# Edits to a minibinder against 2-hydroxychromene-2-carboxylate isomerase

The target was 2-hydroxychromene-2-carboxylate isomerase from Alphaproteobacteria.

Target sequence: MTEETAAIEFYYSIRSSFAYLAARRIAHLAHAHGRPLVHRPIDLQKLIAVNGGVTYDKVHAVRRHNHERNLERWARKLAIPVIVDPVHHVGPRERPSGLVILAQRQGGDADALAHEILAALWRDDRDIDDASVLADCCCRAGVDPALIDRALDPDVQEEMAENGRRALAAGVVGSPTFIVDGEPFFGQDLLPFVEEALKAGTARRRVA

Starting binder: SPYVSDELIRKLVALLYENGENPVDVADFIFSLTSADIAKILDPDSDDIEEQFQKFYAAFQEFLRRRR

All structures and binding effects described here were computed, and none was measured.

## F31L and L33A

The first mutant changed F to L at position 31 and L to A at position 33. Binder F31, in helix 2, lay against target K46, L47, V50, A161, G164 and R165, while loop residue L33 hydrogen-bonded to K46 through its backbone.

Predicted binding was essentially unchanged, and the starting design remained the running best. L31 retained only K46, L47 and R165, and A33 kept the backbone bond. New contacts from binder R10 to target Y56 and binder S32 to target R165 may have offset the lost packing.

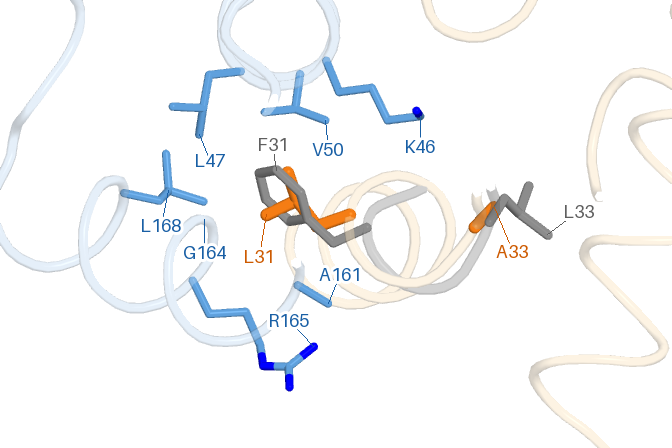
F31L and L33A near target K46, L47, V50 and R165, with old side chains gray, new ones orange and target residues blue. The close-ups each come from a single predicted structure, whose polar contacts are dashed; the description keeps to bonds found in a majority of the models.

## P23K and S32P

This mutant changed P to K at position 23, in helix 2, and S to P at position 32, in the following loop. Neither original residue touched the target consistently.

Predicted binding improved, and this became the running best. K23 packed against target V50 and L168 and hydrogen-bonded to N51, a pattern suited to lysine's long nonpolar stem and polar tip. P32 met target A161 and may have stiffened the loop. Binder Y3 also gained target V90 and G91, and binder R10 formed a salt bridge with target D57. Neither edit could be credited alone.

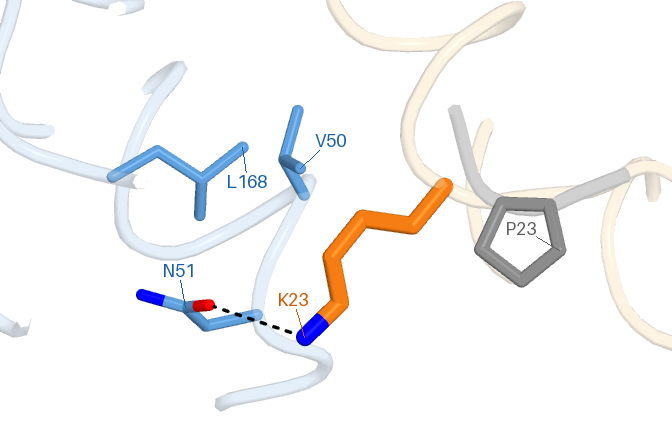
P23K with target V50, N51 and L168.

## Y3E and F31Y

The edits were Y to E at position 3 and F to Y at position 31. Binder Y3, in the N-terminal loop, rested on target V90, G91 and P92, and F31 occupied its patch between target K46 and R165.

Predicted binding fell sharply. E3 kept only P92, and the salt bridge from binder R10 to target D57 disappeared, whereas Y31 preserved the phenylalanine's contacts. Glutamate probably covered the loop less well than a ring, although either edit could have been responsible.

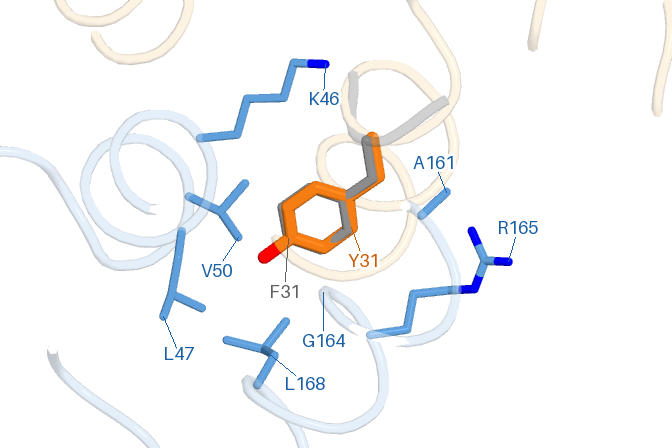
F31Y with target K46, L47, V50, A161, G164 and R165.

## S1Q and I30V

Here S became Q at position 1, and I became V at position 30. Binder S1 only grazed target D129, while I30, in helix 2, packed against target K46 and bonded to it through the backbone.

Predicted binding was greatly reduced, and no reliable complex emerged. Valine may have been too short to support the packing at K46, but its effect was not isolated.

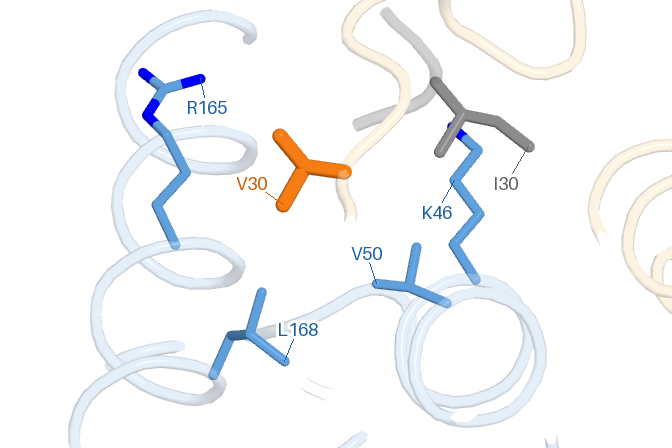
I30V overlaid on the running best's pose, with target K46 and V50.

## A27G

A single edit changed A to G at position 27, where the alanine's methyl group in helix 2 touched target V50.

The result was a large drop in predicted binding, with the binder's placement left uncertain. Glycine removes that methyl and makes helices more flexible, so both packing and helix stability may have suffered.

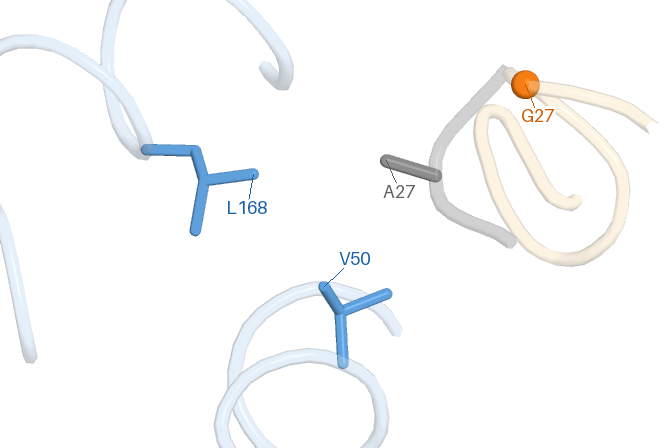
A27G overlaid on the running best's pose, with target V50 and L168.

## Y17F and L33I

This mutant changed Y to F at position 17 and L to I at position 33. Binder Y17, in helix 1, lay against target V50 and hydrogen-bonded to its backbone. Binder L33 made its backbone bond to target K46.

Predicted binding was much reduced, and no pose was dependable. Phenylalanine lacks the hydroxyl needed for the V50 bond, and branching near the backbone at position 33 might have strained the loop. The two explanations could not be separated.

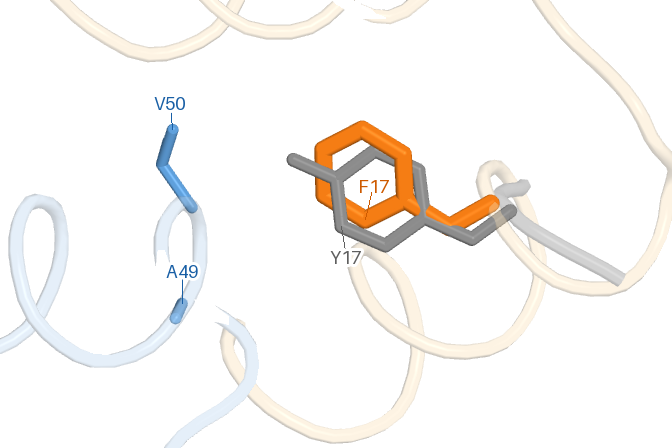
Y17F overlaid on the running best's pose, with target A49 and V50.

## D6H and F31L

The edits were D to H at position 6 and F to L at position 31. Binder D6, in helix 1, touched target Q45 and formed a salt bridge with R93, while F31 sat on its usual patch.

A large reduction in predicted binding followed. H6 kept Q45 but lost the salt bridge. L31 packed only against target A161, G164 and R165, with a backbone bond to K46, and binder K23 left target L168. The earlier tolerance of L31 pointed to the missing negative charge, although that mutant had a different background.

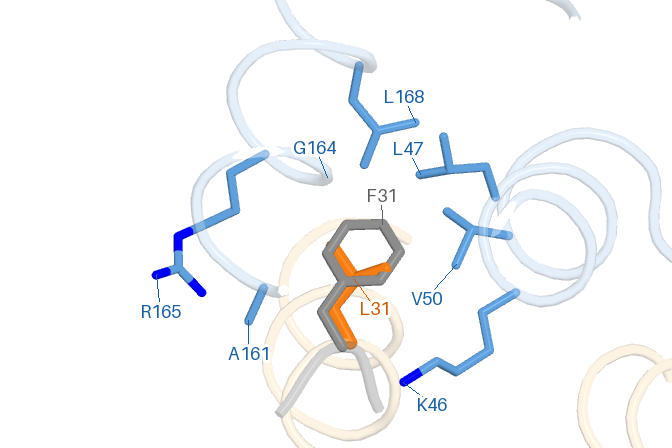
F31L with target K46, L47, V50, A161, G164 and R165.

## F31Y

F was changed to Y at position 31 alone. The original ring contacted target K46, L47, V50, A161, G164 and R165.

Predicted binding dropped steeply. Y31 touched the same residues, so the contacts did not explain the loss. Its hydroxyl may have been crowded or buried without a partner. This edit could also have accounted for the earlier result with E3.

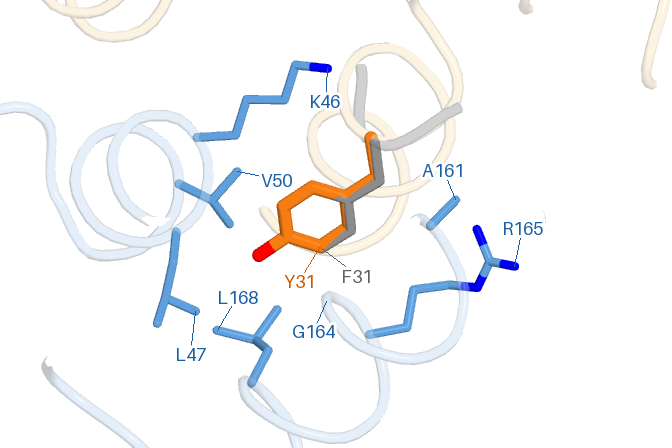
F31Y with target K46, L47, V50, A161, G164 and R165.

## V26M and S35H

This mutant changed V to M at position 26 and S to H at position 35. Binder V26, in helix 2, brushed target V50. Binder S35, in helix 3, touched target P92 and hydrogen-bonded to E94 through both backbone and side chain.

Predicted binding was strongly reduced, and the complex was not modelled with confidence. Histidine probably could not reproduce serine's compact bonding to E94, though methionine might also have crowded V50.

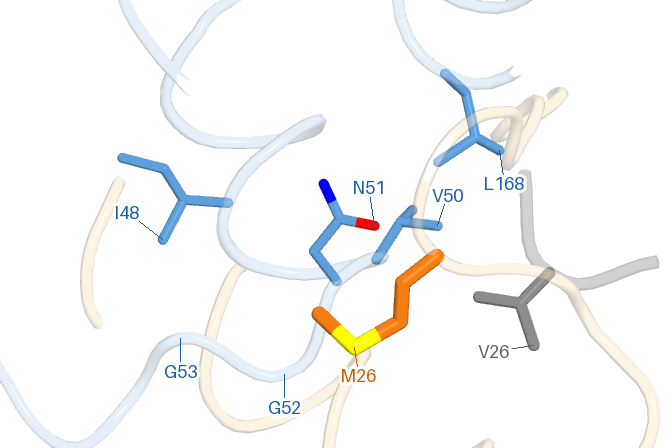
V26M overlaid on the running best's pose, with target V50, N51 and L168.

## L33T and I38Y

Here L became T at position 33, and I became Y at position 38. Binder L33 bonded to target K46 through its backbone, and I38, in helix 3, lightly touched the same lysine.

These edits cut predicted binding severely, leaving no trustworthy pose. Either the branched threonine or the bulky tyrosine may have disturbed the binder's shape around K46.

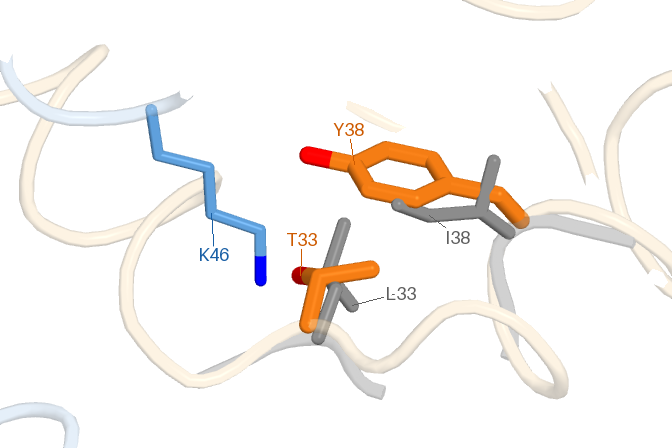
L33T and I38Y overlaid on the running best's pose, with target K46.

## V13F and L33Q

The edits were V to F at position 13 and L to Q at position 33. Binder V13, in helix 1, packed against target A49, and L33 supplied its backbone bond to target K46.

Predicted binding was far weaker, with no reliable placement. Phenylalanine may have been too large beside A49, or polar glutamine may have destabilized the loop.

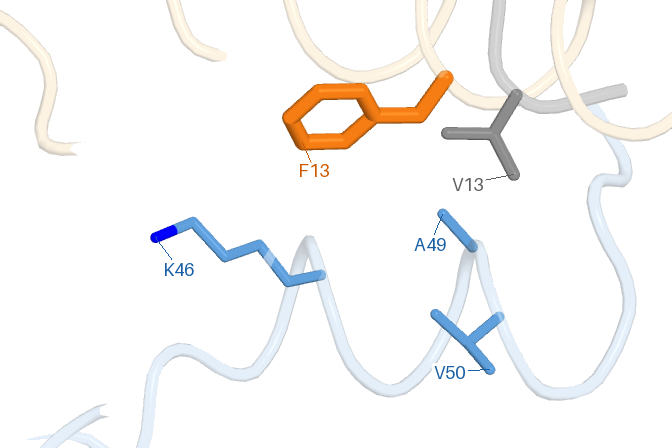
V13F with target K46, A49 and V50.

## P32M

A single edit changed P to M at position 32, where the loop proline rested against target A161.

Predicted binding declined sharply, and the pose became uncertain. Losing proline's rigidity may have mattered, but serine had supported a complex in the starting design, so methionine's bulk was also a plausible cause.

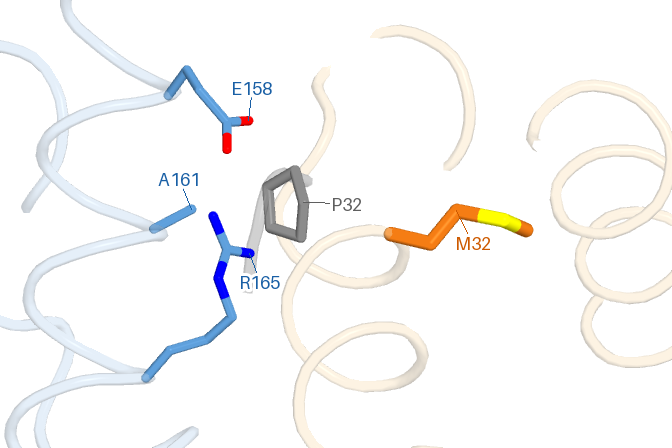
P32M overlaid on the running best's pose, with target E158, A161 and R165.

## A39L

A was changed to L at position 39, a helix 3 site with no consistent target contact.

This improved predicted binding, and the mutant became the running best. L39 also stayed clear of the target, and the only added contact was from binder R10 to target G53. Better packing within the binder was possible, but the contacts offered no clear explanation.

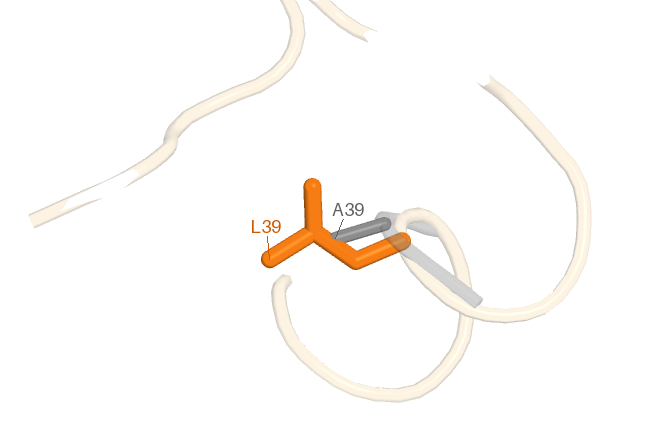
A39L, with no target residue close enough to be drawn.

## I30T and I38L

This mutant changed I to T at position 30 and I to L at position 38. Binder I30 packed against target K46 and V50 and made a backbone bond to K46, which binder I38 only skimmed.

Predicted binding was heavily reduced, and no convincing pose remained. Threonine, smaller and more polar than isoleucine, probably suited this nonpolar contact poorly, though L38 may have contributed.

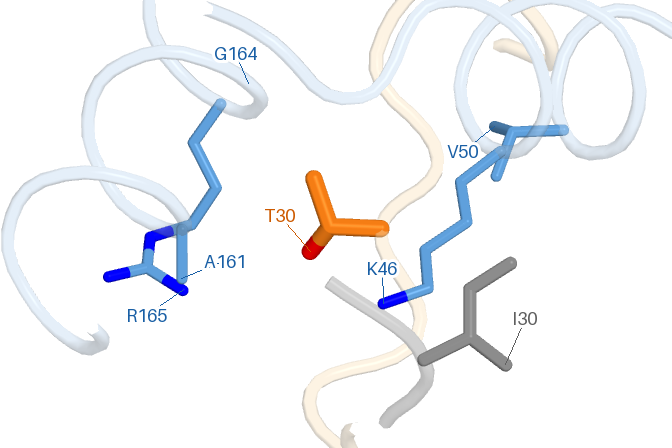
I30T overlaid on the running best's pose, with target K46 and V50.

## P2K and I38L

The edits were P to K at position 2 and I to L at position 38. Binder P2, in the N-terminal loop, had no lasting target contact, and I38 lay at the edge of target K46.

Predicted binding was reduced. Neither new residue contacted the target consistently. Binder Y3 lost a hydrogen bond to target R93, R10 left target G53, and E7 moved away from the like-charged target D57. Removing proline may have loosened the N-terminus. This milder loss also suggested that T30 had driven much of the preceding one.

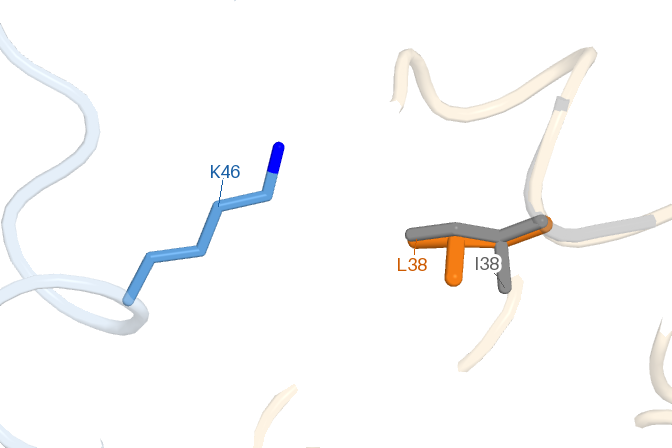
I38L with target K46.

## V24Q and I30L

Within helix 2, V became Q at position 24, and I became L at position 30. Binder V24 had no stable target contact, while I30 packed against target K46 and V50 and bonded to K46 through its backbone.

Predicted binding improved, making this the running best. Q24 just reached target R165. L30 kept both K46 interactions but lost V50, and binder F31 gained a backbone bond to K46. Binder E7 moved away from the like-charged target D57, while R10 lost target D57 and G53. Both new residues favor helices and may have settled helix 2 against K46, but neither was tested alone.

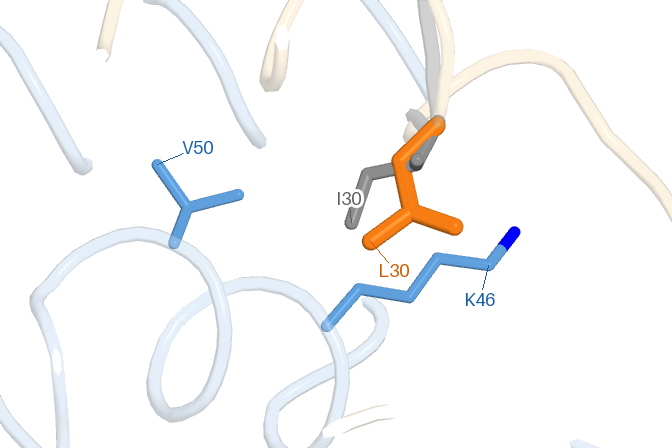
I30L with target K46 and V50.

## The resulting design

The best design overall carried P23K, V24Q, I30L, S32P and A39L. Its interface was modelled confidently, and its predicted binding was greatly improved over the start.

Final binder: SPYVSDELIRKLVALLYENGENKQDVADFLFPLTSADILKILDPDSDDIEEQFQKFYAAFQEFLRRRR

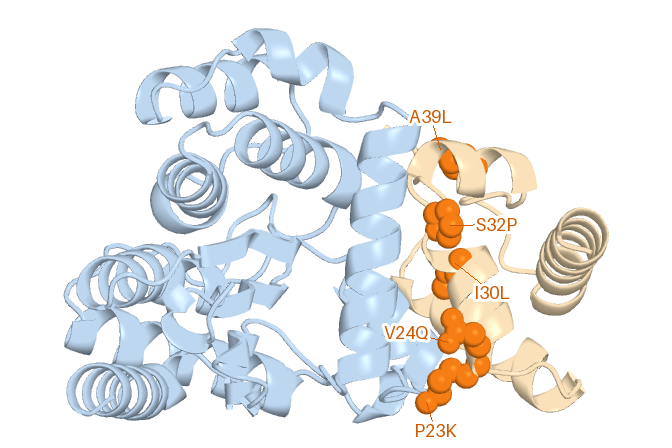
The final complex, with the target pale blue, the binder pale orange and side chains that differ from the start as orange spheres.

## What the predictions favored

The predictions favored a binder centered on target K46 and V50. Binder positions 30, 31 and 33 made backbone hydrogen bonds to K46, while Y17, K23, A27 and F31 surrounded V50. The clearest preferences, from single edits, were alanine over glycine at 27, phenylalanine over tyrosine at 31, proline over methionine at 32 and, away from the interface, leucine over alanine at 39.

Paired edits more tentatively favored leucine or isoleucine at binder position 30, lysine at 23 to reach target N51 and L168, and tyrosine at 17 to bond to the V50 backbone. At the margins, they supported an acidic residue at 6 facing target R93 and serine at 35 facing target E94. Binder Y3 on the target's V90–P92 loop and R10 beside target Q45 and A49 also persisted in the best design.

Other changes to avoid, although never isolated, were smaller or polar residues at binder position 30, bulkier ones at 13, 26, 35 or 38, isoleucine, threonine or glutamine at 33, and lysine in place of the proline at 2.